The target was a bacterial thiamine-binding protein domain-containing protein. Its binding site spanned helices, strands and the loops between them, and was rich in acidic side chains.

Target sequence: MAVVQISCTPLGEGSGGLSKFVAGCLQLVKESGLNYQLTPMGTILEGELDEIFALVRKMHESPFNAGAHRVSTLIKIDDRRDREHTMERKMRSVEEQLVE

The binder was a 123-residue nanobody that started as: QVQLQESGGGLVQPGGSLRLSCAASGFDFSFGRYGWVRQAPGEGREWVSAISWSGKSKYYADSVKGRFTIARDNVKNTLYLLMDSLKSDDTAVYYCARVLGGERGYGYEFAYWGQGTQVTVSS

In silico complex, binder last:
């Protein structure tokens, strides 16, 4: 299980265009099925490291597909292997609360 | 458009086995988490199982752990649920669905439901 902080920053884009890049990245995060937390400094992801790297690679590419010319991406990985997956417990708790 | 179609349901006796299949089309199946949800008559939907993109991580509800096995074939774009040691309490319509990411701690959603396949466990 890894917890990863990621920030994809398009450079040289001006002030008015950044929200489309953020929205594109958030859509990828939602479609990934990974547990996430938005913060002012970036997005925290939880999951298998291979899933996270594949998602991050797509998130880095997303601004280029939307017209960016330069992207700076910061990744901080906290990979914990001395405990069982808390994801399964959290998924179970959430499903028990879902009435839909 | 994401399309999921379940199959493999039927009538079995207690202790029996079934294999459910879920065929996916209209999207890149290999990029995403999938799962199974069931709904018994008069009940809400109950999460059953989920599987990571690679298939390396598999998750099960306590009620089915040790009896059910989730699997995926990313070449055939197919999700499976192998059900062994079936009990009458397992009787439900089973749906496959894509898992959408939730905000930290909670908030997993299931989307792009199939039509469902009926599993009935009765003597």
């Amino acid at each position: 299980m890894a917890v990863v902080q990621i920030s994809c920053t398009p450079l040289g884009e001006g002030s008015g265009g950044l929200s489309k890049f953020v929205a594109g990245c958030l859509q990828l995060v939602k479609e990934s099925g990974l547990n996430y937390q938005l913060t002012p400094m970036g997005t925290i992801l939880e999951g298998e490291l291979d899933e996270i790297f594949a998602l991050v690679r797509k998130m880095h590419e997303s601004p280029f597909n939307a017209g960016a010319h330069r992207v700076s991406t910061l990744i901080k990985i906290d990979d914990r292997r001395d405990r069982e997956h808390t994801m399964e417990r959290k998924m179970r708790s959430v499903e028990e609360q879902l009435v839909e | 458009q994401v399309q999921l179609q379940e199959s493999g349901g039927g009538l079995v006796q207690p202790g029996g086995s079934l294999r459910l299949s879920c065929a996916a089309s209209g999207f890149d199946f290999s990029f995403g988490r999938y799962g199974w949800v069931r709904q018994a008559p008069g009940e809400g939907r109950e999460w059953v199982s989920a599987i990571s993109w690679s298939g390396k991580s598999k998750y099960y509800a306590d009620s089915v752990k040790g009896r059910f096995t989730i699997a995926r074939d990313n070449v055939k774009n197919t999700l499976y649920l192998l059900m062994d040691s079936l009990k009458s309490d397992d009787t439900a319509v089973y749906y496959c669905a894509r898992v959408l990411g939730g905000e930290r701690g909670y908030g997993y959603e299931f989307a792009y439901w199939g039509q469902g396949t009926q599993v009935t466990v009765s003597s």

Numbering runs sequentially along each chain, without an antibody scheme. At the outset, the binder's CDR1 and CDR2 loops met the target's helices and its E48, D50 and E51, while CDR3 ran along the target from K30 to Q37. Each step changed the parent, meaning the best design so far. Every structure and outcome here was a computer prediction, with nothing measured.

## Step 1: R33I

Binder R33, in CDR1, lay against target G33 and L34 and formed a salt bridge with E51. The R33I change left predicted affinity about the same, so the parent stayed.

Isoleucine kept only the G33 contact. The pose shifted, and binder F31 touched more of the target's helices, perhaps offsetting the losses.

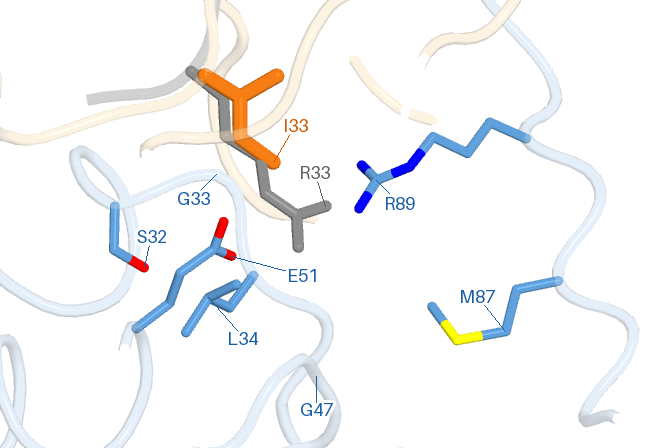
R33I near target G33, L34 and E51, with the old side chain gray, the new one orange and target residues blue. Here and below, any dashes link polar atoms that lie close in one sampled model; the text goes by what most predictions agree on, which may be fewer bonds.

## Step 2: G107R/Y108R

In CDR3, binder G107 had no steady target contact, and Y108 rested on target N35. The G107R/Y108R variant's modelled interaction gained strength, and it became the parent.

R108 hydrogen-bonded to N35, while R107 found no lasting partner. Extra positive charge may have suited the acidic surface, but neither change was tested alone.

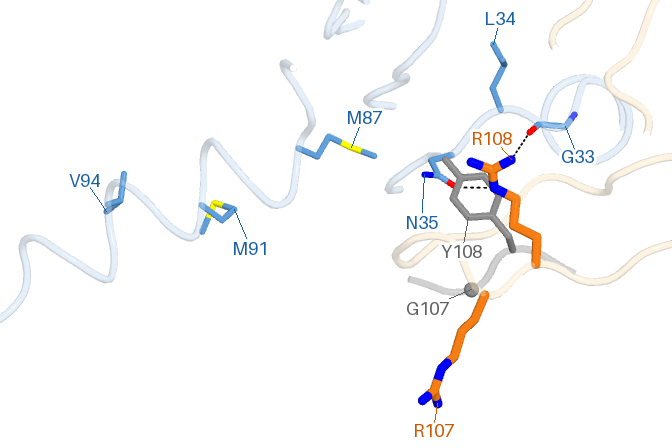
G107R/Y108R with target G33, L34, N35 and M87.

## Step 3: S52R

Binder S52, in CDR2, hydrogen-bonded to target E48. S52R rendered the binder far less sticky in the prediction and was dropped.

No reliable pose emerged. Arginine can pair with glutamate, but it was possibly too long for a spot where serine already reached.

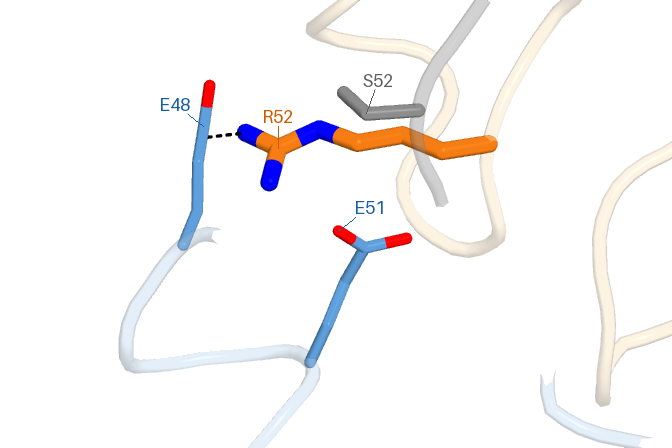
S52R with target E48 and E51.

## Step 4: W53K

Binder W53, in CDR2, covered target S32, E51, A54 and L55, with hydrogen bonds to the S32 backbone and, through its own backbone, to E51. As modelled, the W53K mutant looked like a big move backward and was discarded.

Lysine retained the E51 and A54 contacts, but binder K56 lost its salt bridge to target D50. A long, charged side chain may have fitted poorly here and unsettled its neighbors.

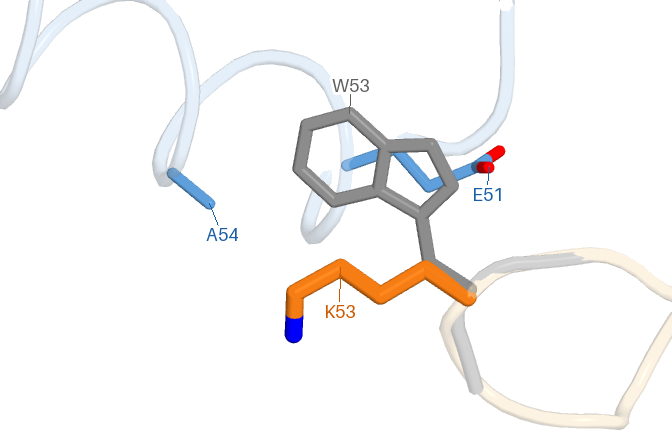
W53K with target E51 and A54, the old binder overlaid on the new pose.

## Step 5: D28E

Binder D28, in CDR1, had no consistent partner on the target. The D28E variant roughly tied with the parent on predicted affinity and was not kept.

The longer glutamate reached target K58. That salt bridge probably added little because water competes well for exposed charges.

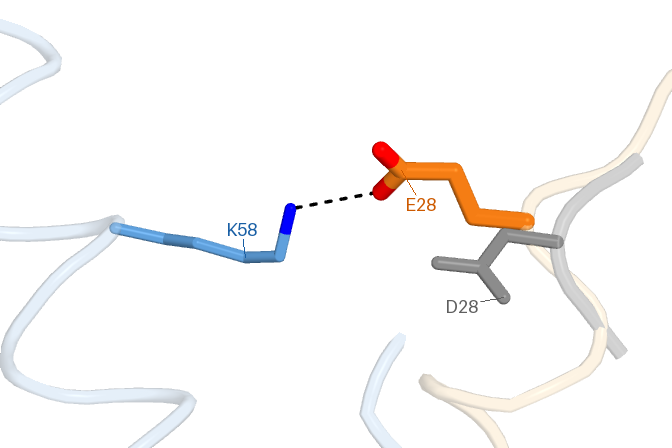
D28E with target K58.

## Step 6: L100H

Binder L100, in CDR3, only grazed target K30 and G33. For predicted binding, L100H was detrimental, and leucine stayed.

Histidine brushed the same residues just as lightly, so the contacts did not explain the loss.

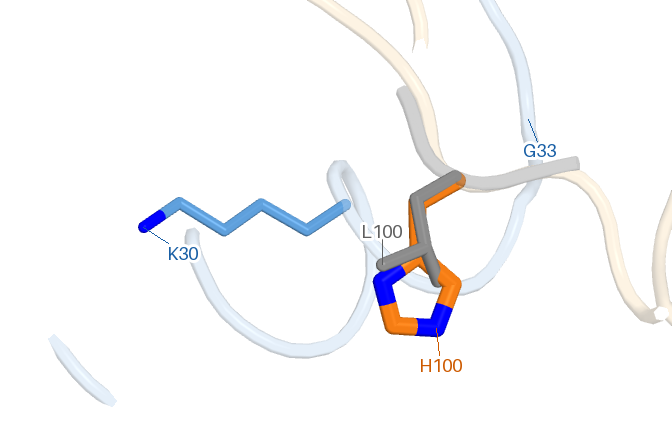
L100H with target K30 and G33.

## Step 7: E103L

Binder E103, in CDR3, leaned on target Y36. The E103L change decreased computed affinity and was set aside.

Leucine still met Y36, although binder F31 lost touch with target L55. The local contacts offered no clear cause.

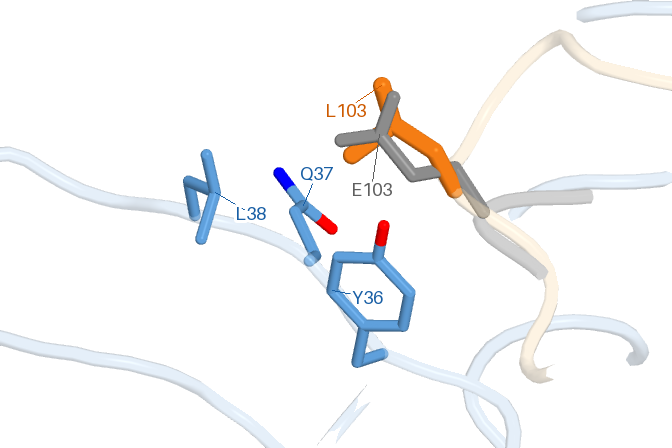
E103L with target Y36, Q37 and L38.

## Step 8: S54Y

Binder S54, in CDR2, hydrogen-bonded to target E48. The S54Y variant's predicted interaction gained strength over the parent, and the change was carried forward.

Tyrosine gave up that bond and settled against target D50 and E51. With binder S52 and S57 still holding E48, the ring's broad surface was plausibly worth more than another hydrogen bond.

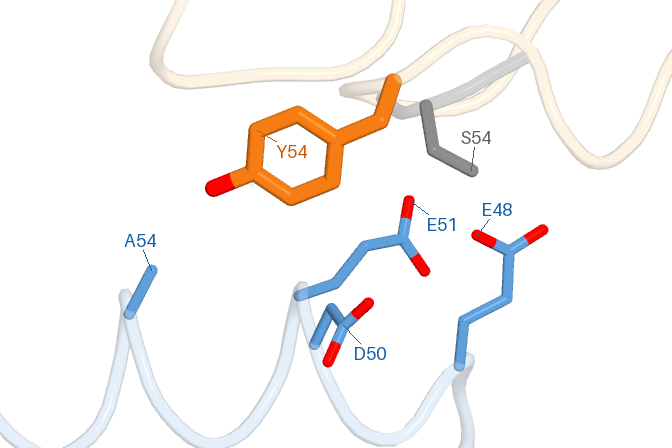
S54Y with target E48, D50, E51 and A54.

## Step 9: R98A

Binder R98, at the base of CDR3, lay against target E31. R98A made the modelled binder far less sticky, so arginine remained.

The variant could not be placed with confidence. Alanine may have removed both a useful charge near E31 and support for the loop's shape.

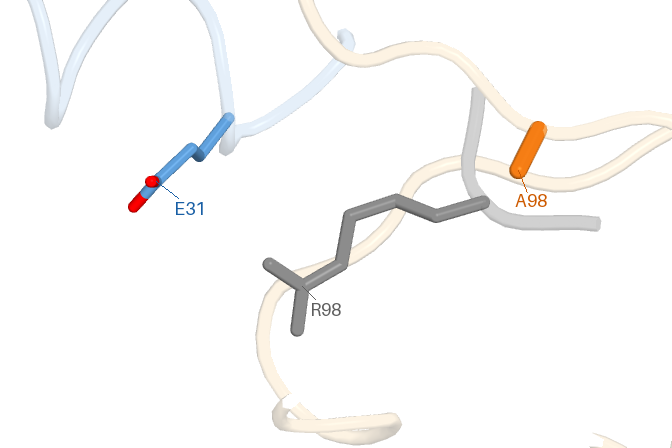
R98A with target E31.

## Step 10: S57T

Binder S57, in CDR2, held target E48 through backbone and side-chain hydrogen bonds. The S57T mutant looked like a wash in the prediction, and the parent stood.

Threonine made the same bonds, presumably because it offers a hydroxyl at the same reach.

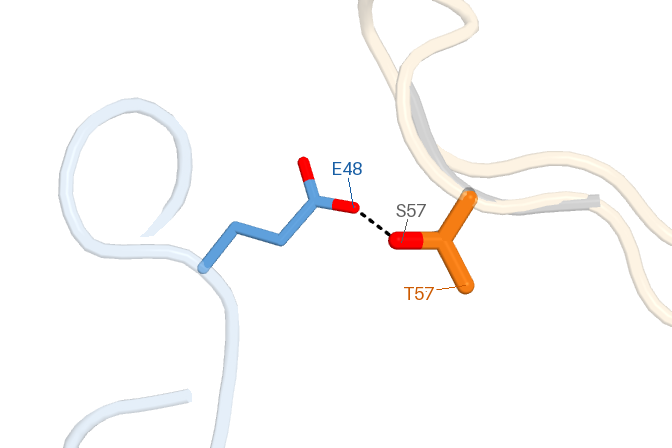
S57T with target E48, the old binder overlaid on the new pose.

## Step 11: W53S

Binder W53 still spread across target S32, E51, A54 and L55. Against the parent, the W53S variant won on predicted affinity and took its place.

Serine kept the backbone bond to E51 and added one from its side chain. Binder F31 now touched target S32, and binder D28 paired with target K58. Unlike lysine, the small hydroxyl probably suited E51 while leaving CDR1 room to settle. Tryptophan's many contacts had not made it essential.

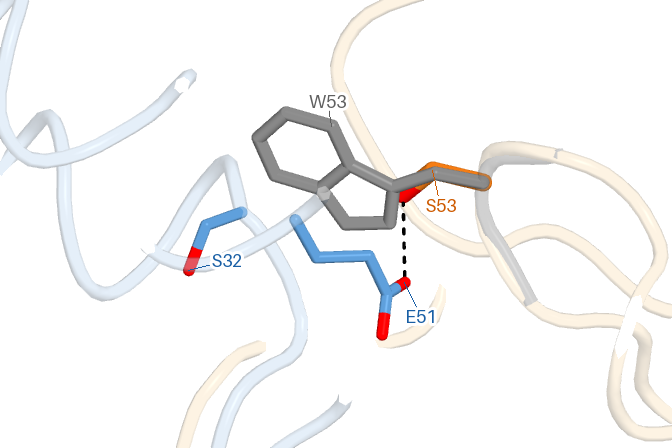
W53S with target S32 and E51, the old binder overlaid on the new pose.

## Step 12: G32M

Binder G32, in CDR1, made only glancing contact with target E31 and S32. For computed binding, G32M was strongly detrimental, and it was rejected.

Methionine gained no contacts, while binder R98 parted from target E31 and binder G102 lost a backbone bond to target L34. The added bulk may have displaced CDR3.

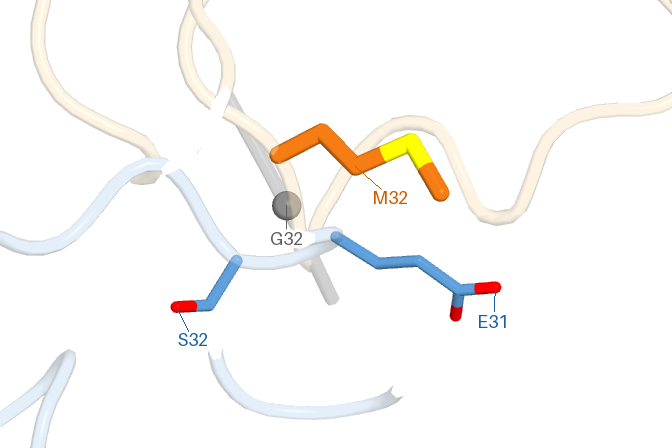
G32M with target E31 and S32.

## Step 13: F31M/S57N

Binder F31, in CDR1, nestled among target E31, S32, A54, L55 and K58, while binder S57 gripped target E48. Together, the changes sharply decreased predicted affinity, and neither was kept.

Methionine reached only A54 and K58. Asparagine held E48 with its side chain but lost the backbone bond. Either loss could have mattered, and the pair did not separate them.

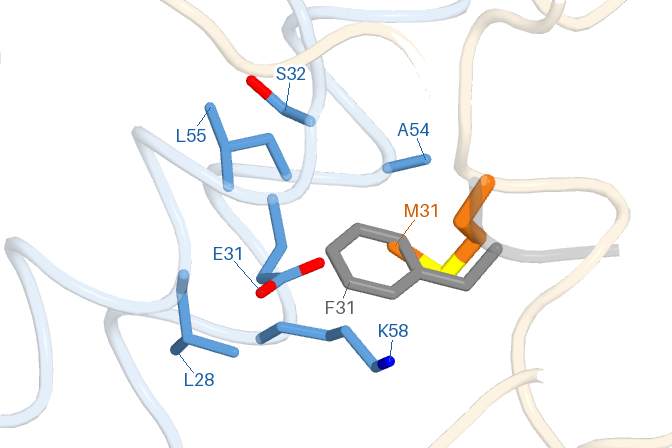
F31M with target E31, S32, A54, L55 and K58.

## Step 14: G101E

Binder G101, in CDR3, bonded backbone to backbone with target K30. The G101E variant's modelled interaction lost a great deal of strength, leaving the parent in place.

Glutamate lay across target G33, L34 and N35, but the K30 bond vanished, as did binder G102's backbone bonds to target L34 and Y36. The side chain likely wedged the backbones apart.

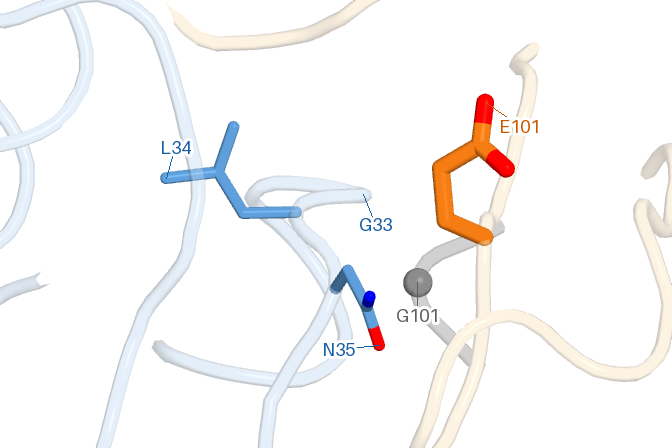
G101E with target G33, L34 and N35, the old binder overlaid on the new pose.

## Step 15: K56H/G101D

Binder K56, in CDR2, touched target E48 and formed a salt bridge with D50, while binder G101 bonded to target K30. K56H/G101D was predicted to render the binder far less sticky and was dropped.

Histidine only skimmed E48 and D50. Aspartate pressed on target L34, and the backbone bonds to K30 and L34 disappeared. The lost salt bridge and a crowded CDR3 may both have contributed.

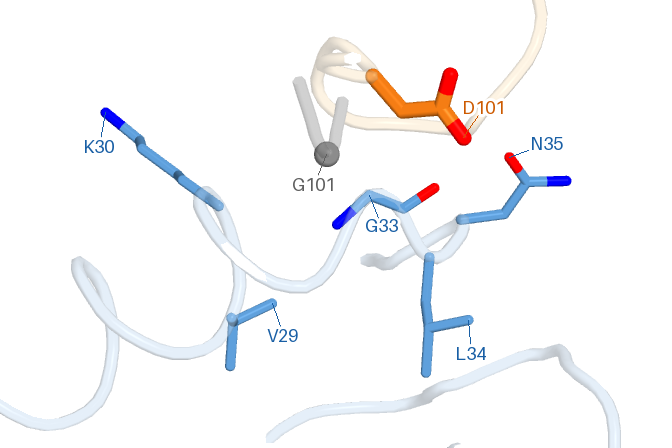
G101D with target K30, G33, L34 and N35.

## Step 16: G101V

This change put an uncharged valine at binder G101, the backbone partner of target K30. The G101V mutant looked like a large setback for predicted binding, and glycine stayed.

Valine touched target G33 through Y36, yet the backbone bonds from binder positions 101 and 102 were lost. Its resemblance to the acidic variants suggested that the trouble was having a side chain here, whatever its charge.

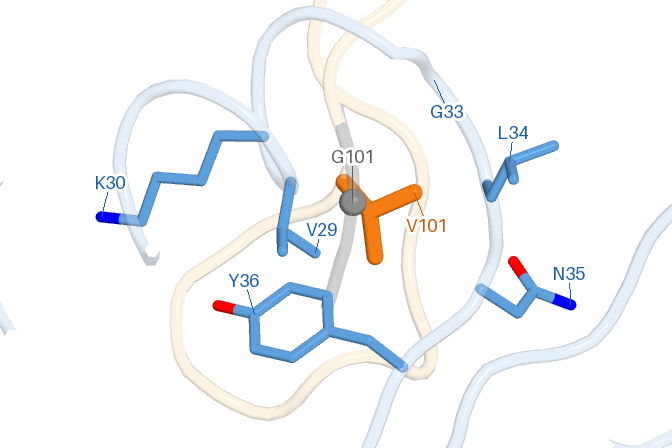
G101V with target K30, G33, L34, N35 and Y36.

## What this target wants from a binder

The best design was the one from step 11, carrying W53S/S54Y/G107R/Y108R. It was predicted to bind far better than the start, with a confidently modelled interface.

Final sequence: QVQLQESGGGLVQPGGSLRLSCAASGFDFSFGRYGWVRQAPGEGREWVSAISSYGKSKYYADSVKGRFTIARDNVKNTLYLLMDSLKSDDTAVYYCARVLGGERGYRREFAYWGQGTQVTVSS

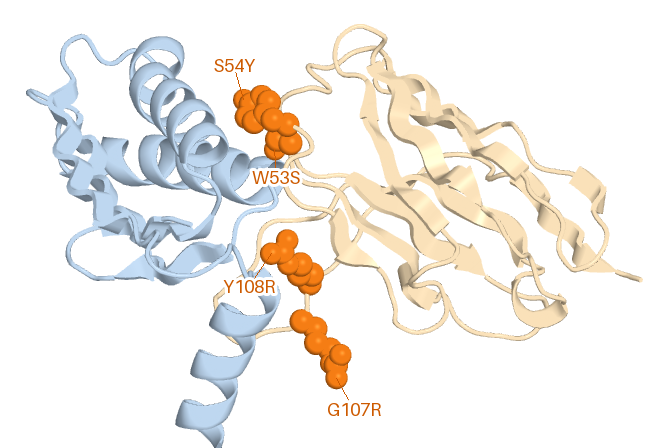
The final complex, with the target pale blue, the binder pale orange and side chains that differ from the start as orange spheres.

The predictions favor a CDR3 whose backbone lies close against target K30, L34 and Y36, bonding through binder G101, G102 and R104. Arginines flank that stretch: binder R98 meets target E31, R104 pairs with target E46, and R108, introduced with R107, bonds to the backbone of target G33.

In CDR2, they favor small hydroxyl side chains at 52, 53 and 57 for target E48 and E51, with tyrosine at 54 lying over D50 and E51. The best design also retains binder K56 for target D50 and aromatic F31 against the helices, though neither was changed alone.

They argue against adding side chains at binder G101, bulk at G32, or long positive residues at 52 and 53, and against trimming R98. L100H and E103L are also disfavored. On this surface, extra contacts appear to be a poor trade whenever they cost the backbone pairing.